The target was the putative mRNA interferase YoeB from Bacteroidota.

Target sequence: MEIEFSDQALKDLKYWKKTRNLKTQRRISDLLIAITASPFEGVGNPEKLKHQLTGYWSRKITKEHRIVYLPMIEKNTIIVISLRFHYS

Starting nanobody, numbered sequentially rather than by an antibody scheme: QVQLQESGGGLVQPGGSLRLSCAASGDGFDKMIVGWYRQAPGHQRELVAVKLTEVITVYTESVKGRFTISRDNARKMVYLQMNSLKPEDTAVYYCNARDFGGRDSGGGFDNYWGQGTQVTVSS

All structures and binding effects described here were predicted by computation, and none was measured.

The first candidate carried binder mutations T57->I in CDR2 and D104->F in CDR3. T57 had hydrogen-bonded through its backbone to target S29, while D104 had made no lasting contact. Computationally, the candidate bound comparably to the starting design, which remained the incumbent. I57 kept the backbone bond, and F104 rested against target I79, a hydrophobic contact that brought no evident benefit.

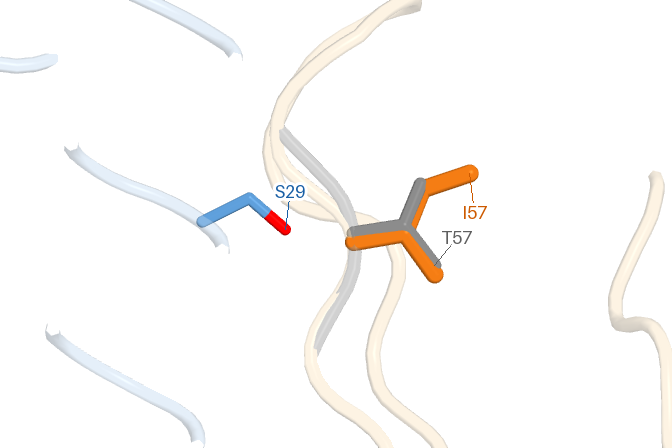
Binder T57->I beside target S29, with the old side chain in gray, the new one in orange and target residues in blue. Throughout, dashed lines are the polar contacts of just the one model drawn; the discussion ignores those that don't recur across predictions.

Next came R103->G and G107->R in CDR3, where R103 had only grazed target D7 and G107 had stayed clear of the target. The pair was predicted to be neutral for affinity and was not kept. G103 still grazed D7, R107 found no partner, and binder F100 lost its contact with target K14. Neither position seemed to contribute much.

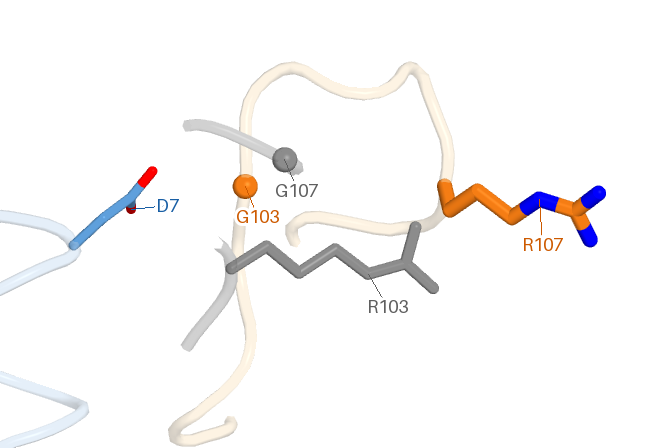
Binder R103->G and G107->R near target D7, with the old binder laid onto the new pose.

T57->I returned, this time with F109->A in CDR3. T57 had supplied the backbone bond to target S29, and F109 had leaned on target L10. The modelled interface was better than the incumbent's, and both mutations were carried forward. I57 preserved the bond, while A109 made no persistent contact. Giving up a hydrophobic contact does not explain an improvement. The earlier tie involving T57->I hinted that removing the phenylalanine mattered, but neither mutation was tested alone.

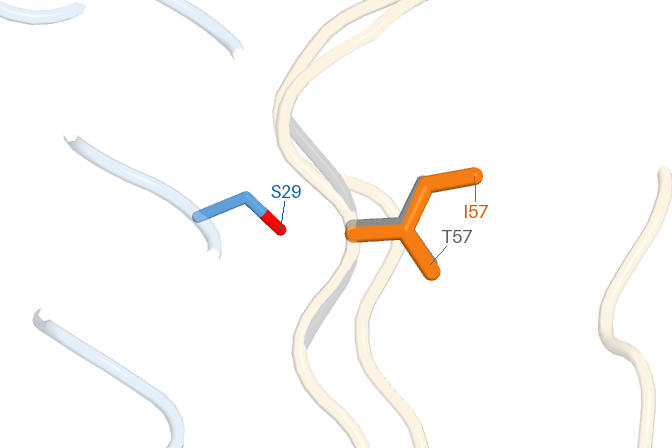
Binder T57->I beside target S29.

The fourth candidate combined L52->V in CDR2 with R98->E in CDR3. L52 had nestled against target F5 and L13, and R98 had formed a salt bridge with target E4. The binder was now expected to bind much less readily, and the pair was dropped. V52 still reached both hydrophobic partners. E98 lay against E4 and F5 and hydrogen-bonded to the F5 backbone, but the salt bridge was gone. Placing an acid beside an acid was the likeliest cost, although the shorter valine may have contributed.

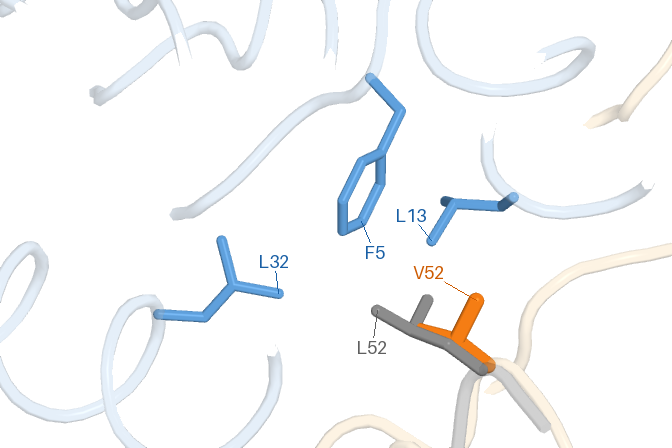
Binder L52->V among target F5, L13 and L32.

Y59->N in CDR2 was then paired with R103->Q. Y59 had brushed target I33 and T36, and R103 had brushed target D7. In the model, this binder performed about as well as the incumbent, which stayed in place. N59 retained a faint contact with I33, and Q103 drifted free. Both positions appeared too peripheral for these changes to matter.

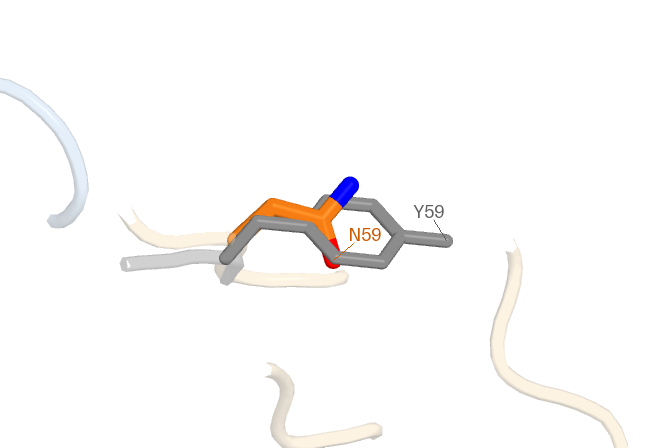
Binder Y59->N, with no target residue close enough to be drawn.

The sixth candidate introduced I56->Q in CDR2 and R98->K. I56 had sat against target Q25, I28 and S29 along a helix, and R98 had paired with target E4. These substitutions sharply reduced predicted affinity and were discarded.

Q56 touched Q25 and hydrogen-bonded to its backbone, but no longer reached I28 or S29. Binder T53 lost its hydrogen bond to Q25, and binder V55 lost contact with Q25 and R26. K98 kept the salt bridge and added a bond to the backbone of target I3. New polar links from binder R45, K64 and N111 did not compensate. The damage clustered in CDR2, suggesting that a polar side chain suited position 56 poorly.

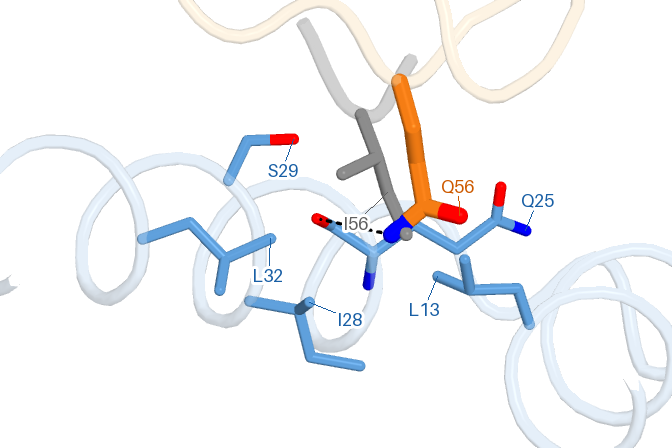
Binder I56->Q among target L13, Q25, I28, S29 and L32.

I56->F followed, together with R103->Y. The isoleucine had contacted target Q25, I28 and S29, whereas the arginine had only skimmed target D7. The computed interface was far worse than the incumbent's, and neither mutation survived.

F56 spread across target L13, W16, K17, Q25 and I28. Y103 met target E4 and I79 and made a backbone-to-backbone bond with F5. However, binder L52 lost target L13, and binder T53 lost both K17 and its bond to Q25. The ring had probably crowded out its neighbors, so its additional contacts came at the expense of the loop's fit.

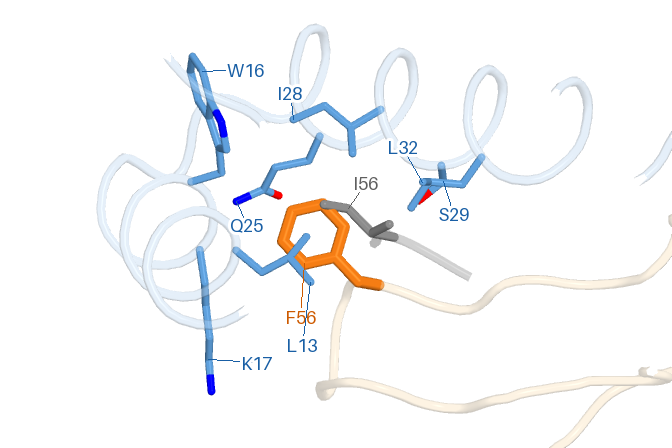
Binder I56->F among target L13, W16, K17, Q25, I28, S29 and L32.

The eighth candidate changed only F100->M in CDR3, where the phenylalanine had rested on target K14 in the incumbent. The binder was now predicted to bind more readily, and it became the incumbent. M100 kept the K14 contact, and framework residue R45 gained a backbone hydrogen bond to target N76. The gain belonged to this one mutation, though its mechanism was uncertain. Flexible methionine may have fitted along the lysine's hydrocarbon stem more easily than a rigid ring.

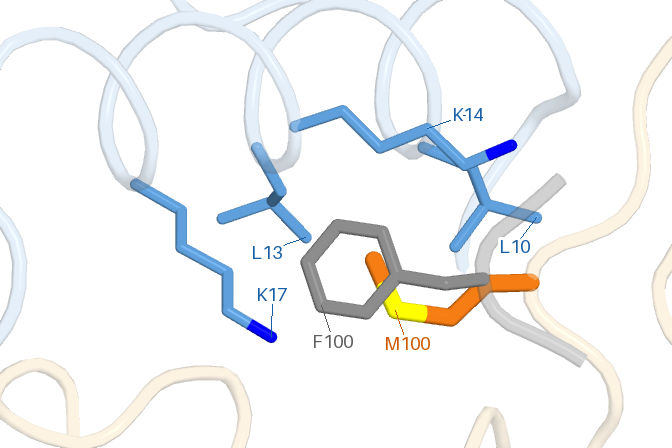
Binder F100->M near target L10, L13, K14 and K17.

L52->P was combined with G108->S in CDR3. L52 had contacted target F5 and L13, and G108 had lain at the fringe of target D7. Computationally, this binder compared very unfavorably with the incumbent and was set aside. P52 still touched F5 and L13, while S108 left the target. Binder I33 and V55 picked up target F5 and L22, respectively, but binder L47 lost target I3. Both proline and the earlier valine shortened position 52, so leucine's reach plausibly mattered, although each came with a second mutation.

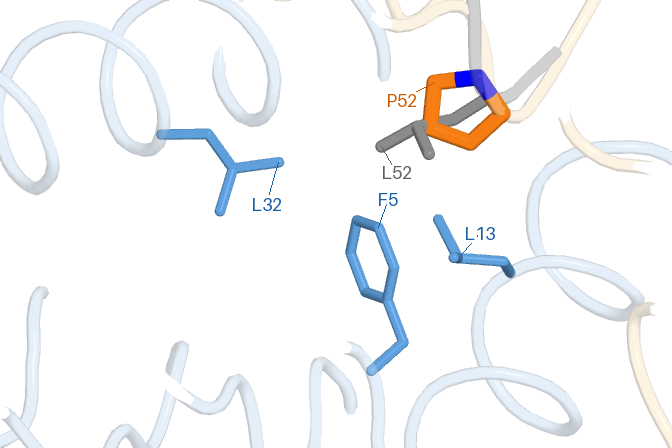
Binder L52->P among target F5, L13 and L32.

The tenth candidate carried V55->I and Y59->S in CDR2. V55 had lain against target Q25 and R26, and Y59 had marginally contacted target I33. The substitutions left predicted affinity essentially unchanged and were not adopted. I55 kept both contacts and extended to target L22, while S59 remained at the edge of I33. Position 55 apparently had room for one more carbon but gained little from it.

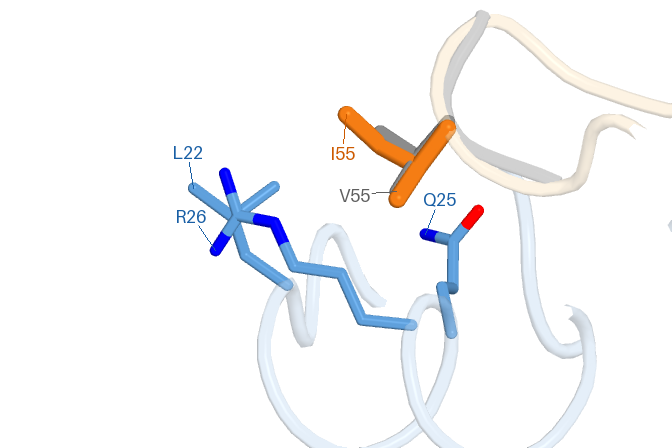
Binder V55->I beside target L22, Q25 and R26.

V55->F and I57->P then altered the same loop. V55 had contacted target Q25 and R26, and I57 had held the backbone bond to target S29. The modelled interface fell far short of the incumbent's, so both mutations were dropped. F55 abandoned Q25 and R26 for target K17 and L22, and binder T53 lost its bond to Q25. P57 kept the S29 bond, presumably through its carbonyl. Either the bulky ring or proline's constrained backbone could have disturbed the loop.

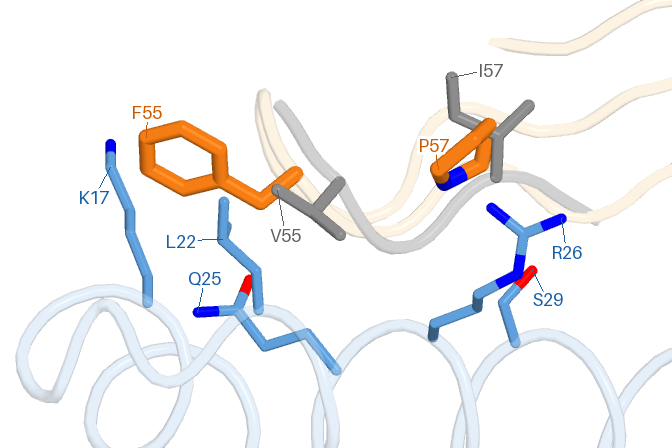
Binder V55->F and I57->P near target K17, L22, Q25, R26 and S29.

The twelfth candidate made R103->H and N111->L in CDR3, whose original residues had only skirted target D7 and E4, respectively. The binder was expected to bind as before, and the incumbent stood. H103 lightly touched target K14, and L111 made no lasting contact. As with glycine and glutamine at 103, little had apparently been there to lose.

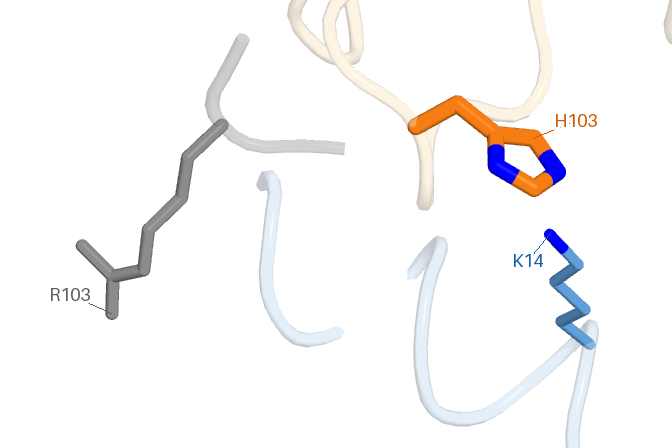
Binder R103->H near target K14, with the old binder laid onto the new pose.

T53->D and I57->Y came next, both in CDR2. T53 had rested on target K17 and hydrogen-bonded to Q25, while I57 had bonded through its backbone to target S29. By computation, this binder bound far less well than the incumbent and was not retained.

D53 only grazed K17 and Q25, forming no salt bridge despite the nearby lysine. Y57 kept the backbone bond. Binder V55 gained target L22, but binder R45, L47 and M100 lost close contact with target E2, I3 and K14, respectively. Threonine's combination of methyl and hydroxyl probably suited this spot better than a charge, though the tyrosine could also have been responsible.

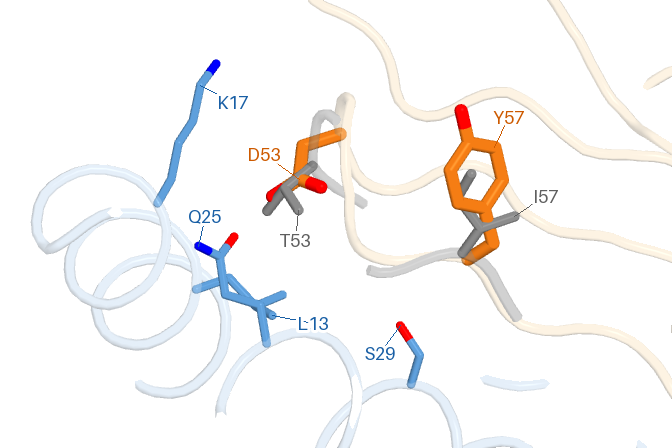
Binder T53->D and I57->Y near target L13, K17, Q25 and S29.

G108->L was tested alone, replacing a glycine that had faint contact with target D7. The substitution was neutral for predicted affinity and was not carried forward. L108 brushed target E4, F5 and I79 without settling against any of them, which probably explained why the added bulk made no difference.

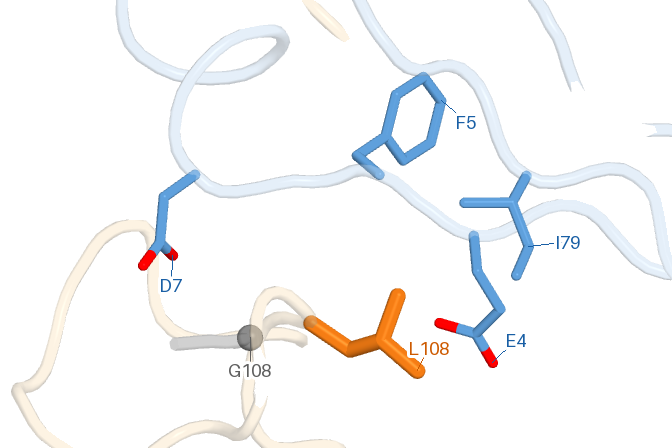
Binder G108->L near target E4, F5, D7 and I79.

The fifteenth candidate joined R98->K with G101->E in CDR3. R98 had formed the salt bridge to target E4, and G101 had lightly touched target L10 and K14. The computed interface improved on the incumbent's, and both mutations were adopted.

K98 kept the salt bridge, hydrogen-bonded to the backbone of target I3 and lay against F5. E101 formed a new salt bridge with K14. Binder Y37 also bonded to the I3 backbone, and the backbone of binder G108 bonded to target D7. Matching charges at two sites offered a plausible explanation, although the credit could not be divided. The result also supported I56->Q as the main liability in the earlier candidate containing K98.

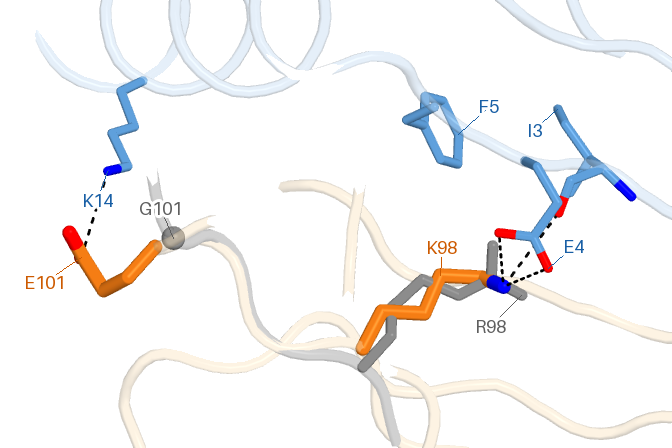
Binder R98->K and G101->E beside target I3, E4, F5 and K14.

D30->E in CDR1 replaced a binder residue that had made no sustained contact. The binder was predicted to bind much as before, and the incumbent was retained. E30 also stayed off the target, so lengthening the acid apparently changed nothing useful.

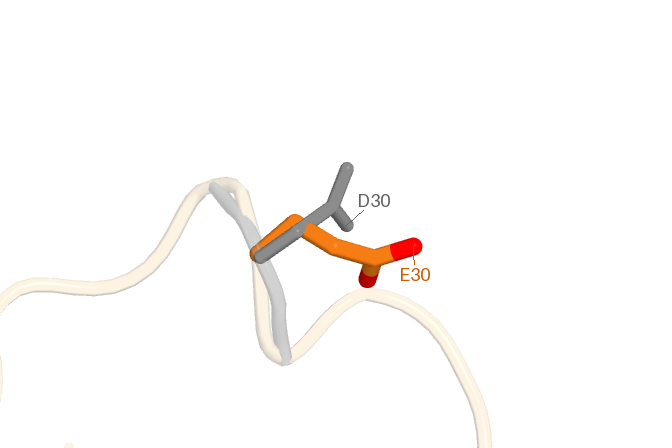
Binder D30->E, with no target residue close enough to be drawn.

The best design overall was the fifteenth candidate, carrying T57->I, R98->K, F100->M, G101->E and F109->A. It was predicted to bind far better than the starting nanobody, and its interface was modelled with confidence.

Final sequence: QVQLQESGGGLVQPGGSLRLSCAASGDGFDKMIVGWYRQAPGHQRELVAVKLTEVIIVYTESVKGRFTISRDNARKMVYLQMNSLKPEDTAVYYCNAKDMEGRDSGGGADNYWGQGTQVTVSS

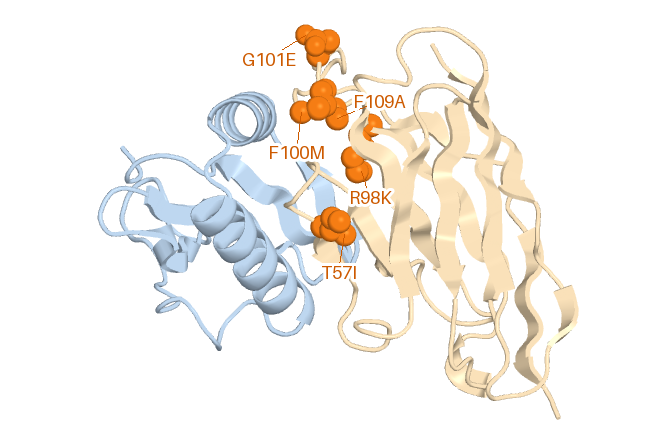
The final complex, with the target in pale blue, the binder in pale orange and side chains that differ from the start as orange spheres.

Against the target's helices, the predictions favored a compact, mostly aliphatic CDR2. Binder L52 covered target F5 and L13, T53 engaged K17 and Q25, V55 met Q25 and R26, I56 fitted against Q25, I28 and S29, and V58 covered L32 and I33. Binder position 57 bonded to S29 through its backbone with every side chain tried.

In CDR3, the predictions favored a positive charge at 98 facing target E4, methionine at 100 and an acid at 101 beside target K14, with no need for a ring at 109. Framework residues Y37, Q44, R45 and L47 held the target's N-terminus and N76, but were never varied. Binder positions 30, 59, 103, 104, 107, 108 and 111 offered no predicted gain.

The changes to avoid were a shorter residue or proline at 52, an acid at 53 or 98, a ring at 55 or 56, glutamine at 56, and proline or tyrosine at 57, though each was tested only in a pair. The most frequent warning sign in CDR2 was loss of the hydrogen bond from binder T53 to target Q25, which always accompanied a large drop in predicted binding.